# A nanobody against a bacterial DUF6883 domain-containing protein

A tyrosine sits in a loop of the target, a bacterial DUF6883 domain-containing protein, just beyond a helix and close to a methionine. The starting nanobody meets this loop, the helix and a nearby strand.

Target sequence: MKPVPATAVVALQLEIGYAMKIPNADRAVIDAGKLVDYLLNPEHRRGGSKAALLISFGYSSAAWQQLEEALRRDHLSQDVFRVRQSAYGTRYEIRAHLSTPIGQPLMLRSVWQVDTGTDVPRFITAYPD

Starting nanobody: QVQLVESGGGLVQAGGSLRLSCAASGAVDDISQMTWFRQAPGKEREFVAAVIWVFGRTTYLPSVKGRFTISRDNAKNTVYLQMSSLKPEDTAVYYCGGSEYLRRRRASEIDYWGQGTQVTVSS

Modelled complex:
Amino acid sequence: MKPVPATAVVALQLEIGYAMKIPNADRAVIDAGKLVDYLLNPEHRRGGSKAALLISFGYSSAAWQQLEEALRRDHLSQDVFRVRQSAYGTRYEIRAHLSTPIGQPLMLRSVWQVDTGTDVPRFITAYPD
Amino acid sequence: QVQLVESGGGLVQAGGSLRLSCAASGAVDDISQMTWFRQAPGKEREFVAAVIWVFGRTTYLPSVKGRFTISRDNAKNTVYLQMSSLKPEDTAVYYCGGSEYLRRRRASEIDYWGQGTQVTVSS
């Protein structure tokens, strides 16, 4: 076992002190159409390059549930990377690796929103880091 | 871009109190956290306190915890540092910093800086 210097322990504790998680992550809504028709649709006008990338890592629209499960497992559990107020609510960004069917992790940023007057995050989009 | 302007510094006797203000203007919706740093003569800028802009969650340098309070007024786009029980070792230029991302506590990680305000604590 390697000893950790006292200054490194203090610095680590300070960094942890203001981390946050996305609220109500266990109740988050991921619209299947957003995955099937956008993120996994290589013919989508604005999202086709994202879809091509995700497909190259082994995802498919036919098995869209694999992408939903990966987003819940690998992203919703992570610390929030950025938080902003939007016109329609609070937006959260998470930056983390996504486990993929081919076994190679993909660094991804996912965007979630809690609409004004609600308390449940919903999936907005994702893109490569 | 975001502009930050500090105020409220000055000379105070040990044991006294001061409240620093940092007014933010410009693209303030891009800010995830606001931070206070300080720089004593001959030393590097040191993290003092931070607040998550949207939720108000705070963290502090251990040596100031219990004596300093960071707060925000989002309607005024302003962050405060209430300093109490001031000690001569708190003497420094205090800087307001803003970051687009969370968990930024090193000076090199701060996206926007104010001009600084001098705090001098006499014994």

All structures and outcomes here come from computation, not from measurement. Residues are numbered sequentially along each chain, not by an antibody scheme. Each step makes substitutions in the parent, meaning the best binder so far.

## The strand and the neighboring methionine

True or false: F55Y/Y101S weakens predicted binding.

True, and greatly, so the parent stays. Binder Phe55 in CDR2 rests against target Met20 and Tyr92, while binder Tyr101 in CDR3 covers target Phe81 and Arg82. The variant cannot be placed reliably. Either the added hydroxyl at 55 or the lost ring at 101 could disrupt packing.

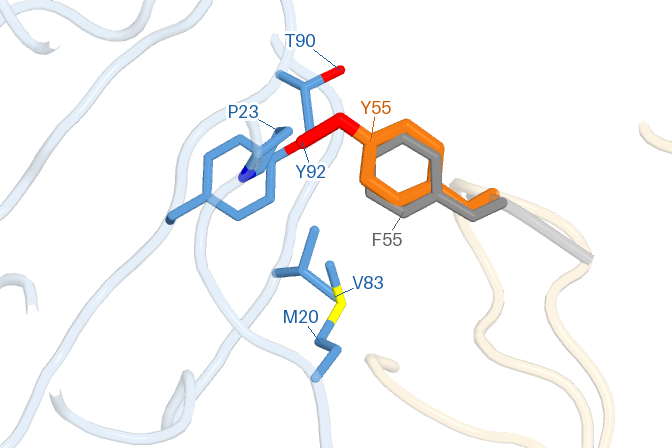
F55Y near target Met20 and Tyr92, with the old side chain gray, the new one orange and target residues blue. Throughout, dashed lines are the polar contacts of just the one model drawn; the description keeps to bonds found in a majority of the models.

Is the L102F/R106T variant expected to bind more tightly or more loosely than the parent?

Far more loosely, and it is dropped. Binder Leu102 nestles among target Met20, Val80 and Val83, its backbone hydrogen-bonded to that of Phe81. Binder Arg106, also in CDR3, has no steady partner. No dependable complex emerges, perhaps because a rigid ring fits poorly in leucine's place.

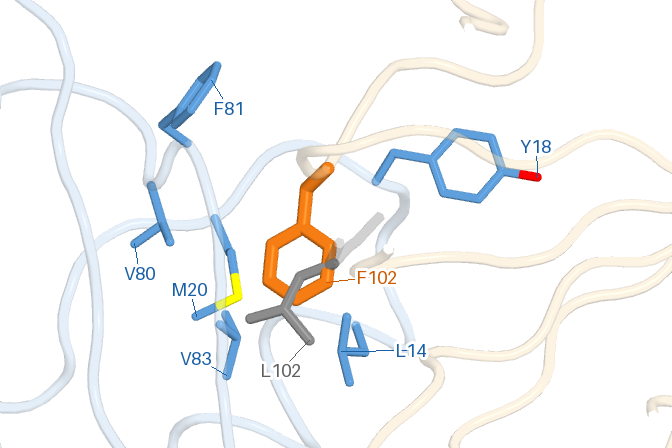
L102F among target Met20, Val80, Phe81 and Val83.

Does D30N/Y101L improve predicted recognition of the target?

No, it worsens, and the parent stands. Binder Asp30 in CDR1 forms a salt bridge with target Arg82, which binder Tyr101 also touches. The variant's position is uncertain, but removing both a charge and a ring may loosen the hold on that arginine.

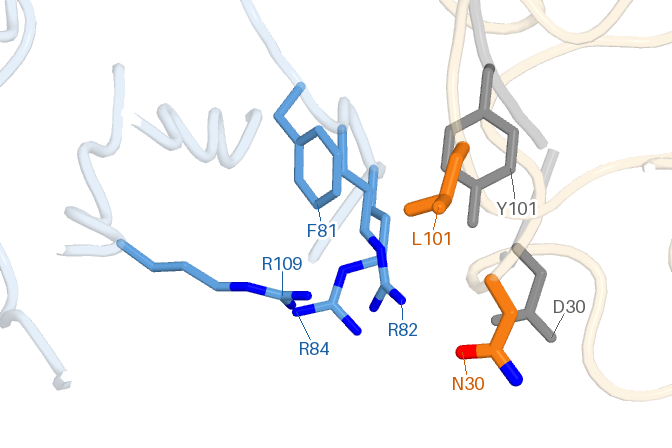
D30N/Y101L beside target Phe81, Arg82 and Arg84.

True or false: S32A/L102W makes a weaker binder in the model.

True, much weaker, and it is discarded. Binder Ser32 in CDR1 hydrogen-bonds to the backbone of target Val83, which alanine's side chain cannot do. Tryptophan may also overcrowd the space that binder Leu102 fills. No reliable structure is available to check either idea.

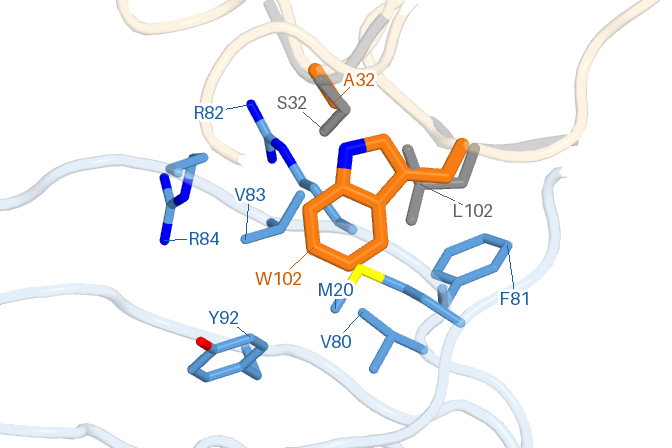
S32A/L102W laid onto the parent's pose, near target Met20, Phe81 and Val83.

Should D29E/S32Y tighten or loosen computed binding?

It loosens it sharply, so the parent remains. Binder Asp29 in CDR1 only grazes target Arg84, and glutamate keeps its charge. A bulky tyrosine where binder Ser32 meets the target backbone seems the likelier problem, although the variant has no trustworthy placement.

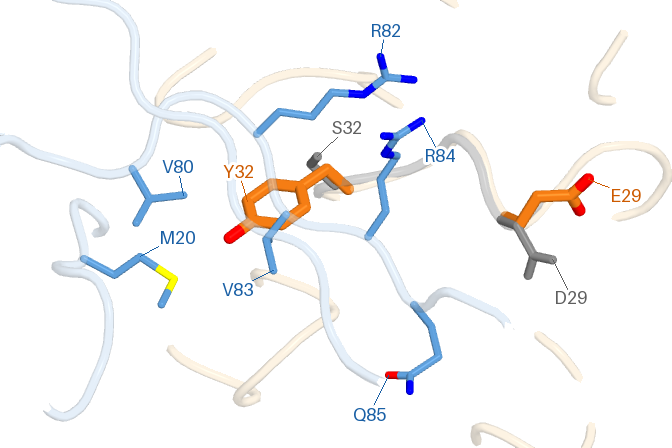
D29E/S32Y overlaid on the parent's pose, beside target Val83, Arg84 and Gln85.

## CDR3 across the helix and strand

Does R103L/R105H confer better modelled recognition?

No, recognition declines, and neither substitution is kept. Binder Arg103 lies against target Tyr18 and Ala19 and pairs with Asp79, while binder Arg105 pairs with target Glu15. Giving up both salt bridges may explain why the variant finds no clear position.

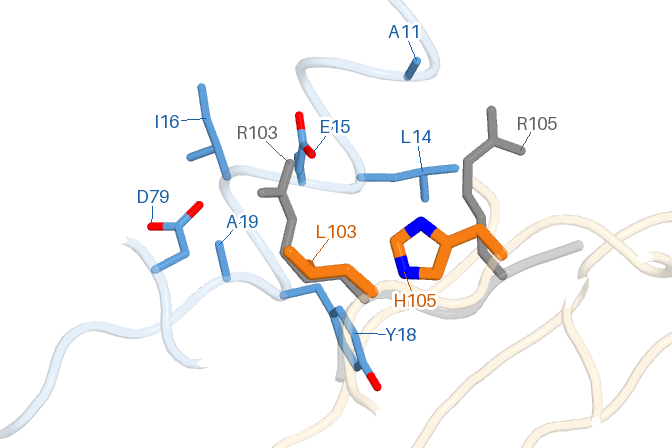
R103L/R105H near target Glu15, Tyr18, Ala19 and Asp79.

True or false: Y101R/R105V lowers predicted affinity.

True, so the parent is retained. The binder trades its ring beside target Arg82 for a potentially repulsive positive charge, and also gives up the charge that pairs with target Glu15. The complex is uncertain, and the two effects cannot be separated.

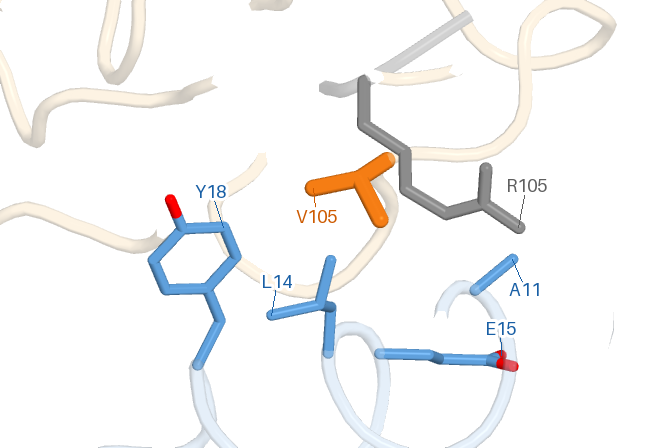
R105V beside target Ala11, Leu14, Glu15 and Tyr18.

Is I31V/Y101L predicted to hold the target more tightly or more loosely?

Much more loosely, and it is set aside. Binder Ile31 in CDR1 merely brushes target Val83, so suspicion falls on losing binder Tyr101, whose flat ring may cover target Phe81 and Arg82 better than leucine does. With no reliable placement, the contacts cannot explain why this fares worse than D30N/Y101L.

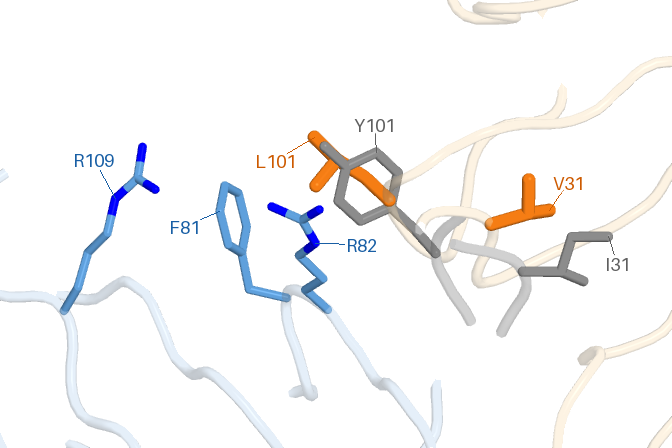
I31V/Y101L with target Phe81, Arg82 and Arg109.

## CDR2 and the tyrosine loop

Does D29N/I52S improve computed recognition?

Yes, and this becomes the parent. Where binder Asp29 hardly reached target Arg84, Asn29 lies against target Gln85 and forms a hydrogen bond between their backbones. In CDR2, Ser52 retains little of isoleucine's contact with target Met20. The binder also shifts, bringing its Phe55 against target Lys21 and Val80 while its Thr59 leaves target Tyr18. The new strand contact may help, but neither substitution is tested alone.

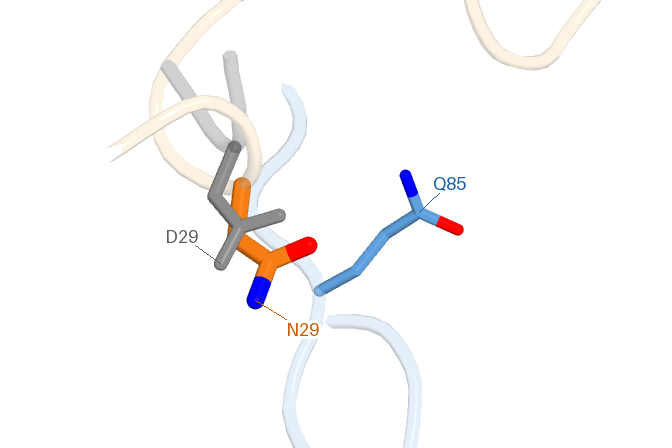
D29N beside target Gln85.

True or false: R57I/T58A weakens modelled binding.

False, it strengthens it, and both substitutions carry forward. Binder Ile57 keeps arginine's packing against target Tyr18 and Met20, though the hydrogen bond to the Tyr18 backbone goes. Binder position 58 has no steady contact before or after. A compact hydrophobic side chain plausibly suits this ring and methionine better than a flexible, charged one.

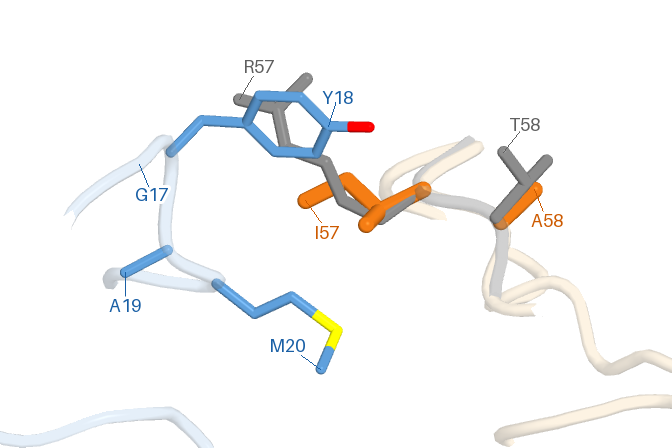
R57I/T58A near target Tyr18, Ala19 and Met20.

Is S52I/F55N expected to bind more tightly or more loosely than its parent?

More tightly, making it the new parent. The restored binder Ile52 touches target Tyr18, Ala19 and Met20. Binder Asn55 only skims Met20, giving up phenylalanine's contacts with target Lys21, Val80 and Tyr92. The binder shifts so that its Gln33 and Ala50 meet target Tyr18, with Gln33 adding a hydrogen bond. Enclosing that ring may outweigh the losses, which include the backbone bond to target Gln85 and the salt bridge to Asp79.

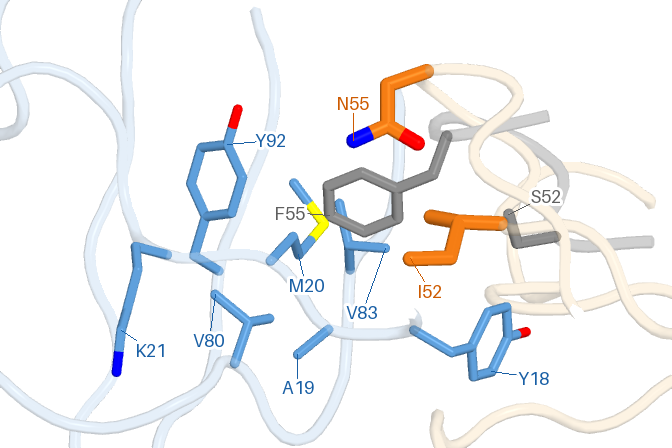
S52I/F55N with target Tyr18, Met20, Lys21 and Tyr92.

## The loop and its flanking surfaces

Does W53Y/R103G improve predicted recognition?

No, it worsens, and the parent stays. In CDR2, Tyr53 loses tryptophan's faint contact with target Gln85. Binder Arg103 hydrogen-bonds to the backbone of target Tyr18, whereas glycine scarcely reaches that residue. The binder shifts and its Gln33 also loses its bond to the tyrosine, suggesting a poorer grip on the loop.

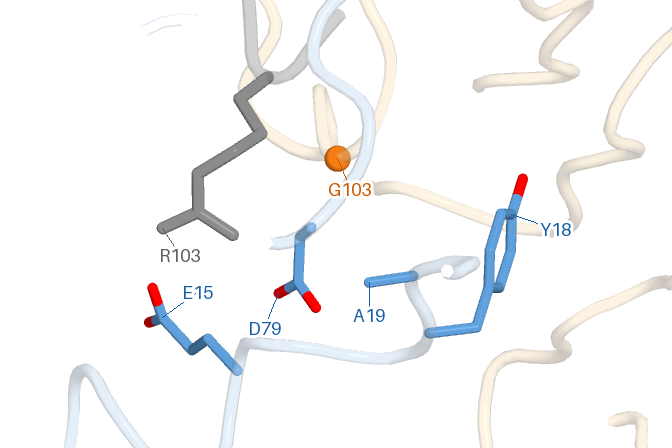
R103G near target Glu15, Tyr18, Ala19 and Asp79.

True or false: I52F/R105V reduces computed affinity.

False, it rises, and the variant becomes the parent. Binder Phe52 offers a broader surface to the same target residues, Tyr18, Ala19 and Met20. Binder Val105 exchanges the salt bridge with target Glu15 for packing across Ala11, Leu14, Glu15 and Tyr18, and binder Thr59 gains a hydrogen bond to the target Leu14 backbone. Better nonpolar coverage is a plausible cause. R105V lost ground earlier alongside Y101R, so its context appears to matter.

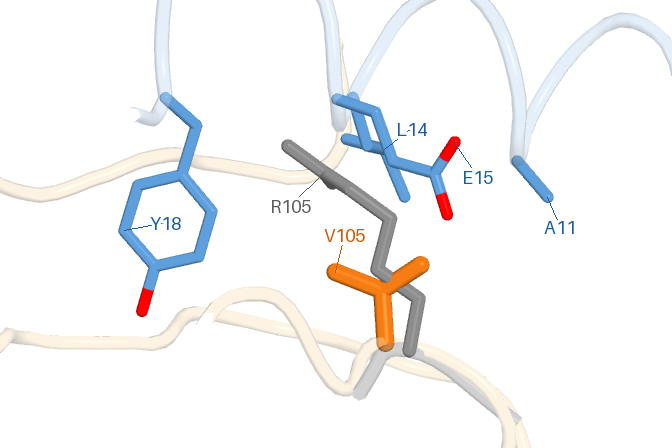
R105V with the old binder laid onto the new pose, beside target Ala11, Leu14, Glu15 and Tyr18.

Does N29S/F52I make predicted binding tighter or looser?

Far looser, and it is not kept. Binder Ser29 only brushes target Gln85, where asparagine packed, and binder Ile52 misses target Ala19. The binder also loses Ile57's contact with target Tyr18 and Thr59's bond to target Leu14. Phenylalanine may support the surrounding CDR2 contacts, though position 29 could share the blame.

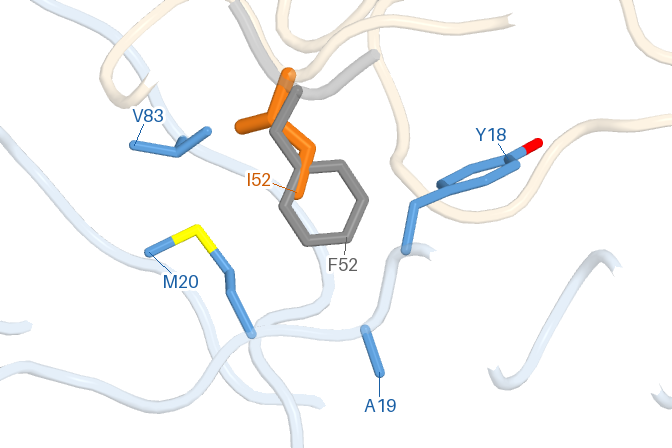
F52I beside target Tyr18, Ala19 and Met20.

Does A58I/R103K confer better recognition in the model?

No, recognition is much worse, so the parent holds. Binder position 58 grazes target Tyr18 either way. Binder Lys103 preserves the loop packing and the salt bridge to target Asp79, which the parent has regained, but lacks arginine's hydrogen bonds to the backbones of target Glu15 and Tyr18. Binder Val51 also loses its backbone bond to that tyrosine. Charge alone seems unable to replace arginine's branched set of donors.

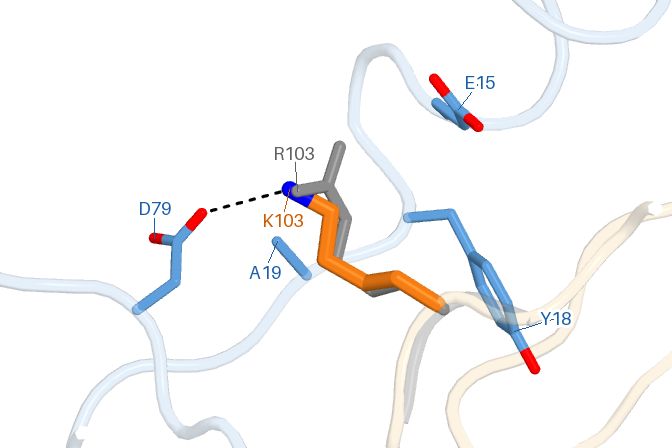
R103K among target Glu15, Tyr18, Ala19 and Asp79.

True or false: I57S/L102Y is expected to weaken binding.

True, by a large margin, and the parent remains. Serine removes the hydrophobic bulk that binder Ile57 sets against target Tyr18, while tyrosine at 102 brings a larger, more polar group toward target Met20, Val80 and Phe81. Either could explain why no convincing complex forms.

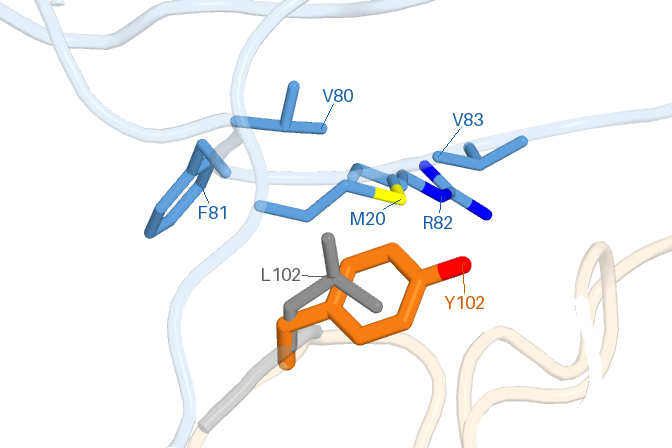
L102Y near target Met20, Val80 and Phe81.

## The whole interface

The best design overall comes from the I52F/R105V step and differs from the start by D29N/I52F/F55N/R57I/T58A/R105V. Its predicted binding is far better than the starting nanobody's, and its interface is modelled with confidence.

Final nanobody: QVQLVESGGGLVQAGGSLRLSCAASGAVNDISQMTWFRQAPGKEREFVAAVFWVNGIATYLPSVKGRFTISRDNAKNTVYLQMSSLKPEDTAVYYCGGSEYLRRVRASEIDYWGQGTQVTVSS

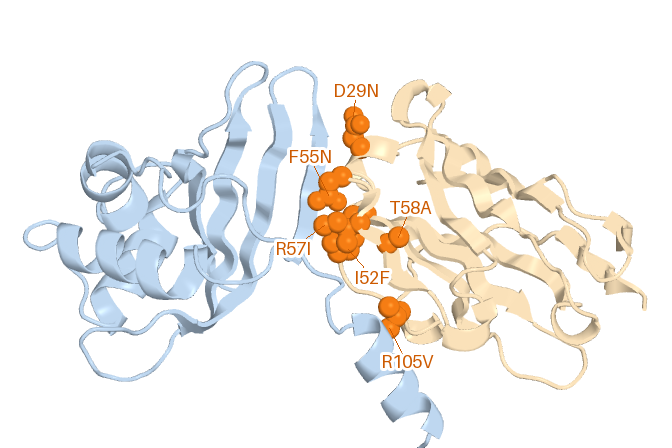
The final complex, with the target pale blue, the binder pale orange and side chains that differ from the start as orange spheres.

The predictions favor a binder that surrounds target Tyr18. On the binder, this means aromatic Phe52 and hydrophobic Ile57, with hydrogen bonds from Gln33 and the Val51 backbone. Binder Arg103 links the target backbone to Asp79. Along the target helix, binder Val105 supplies compact nonpolar packing, while binder Arg106 now pairs with target Glu15.

Along the target strand, the predictions favor keeping binder Tyr101 as a flat ring, Leu102 as an aliphatic side chain and Ser32 as a small hydrogen-bonding one. Acidic binder Asp30 and Glu100 meet target Arg84 and Arg82, respectively.

They disfavor aromatic rings at binder position 102, replacing Ser32 or Tyr101, and exchanging Arg103 even for lysine. Because every step pairs two substitutions, these preferences for individual positions remain inferences.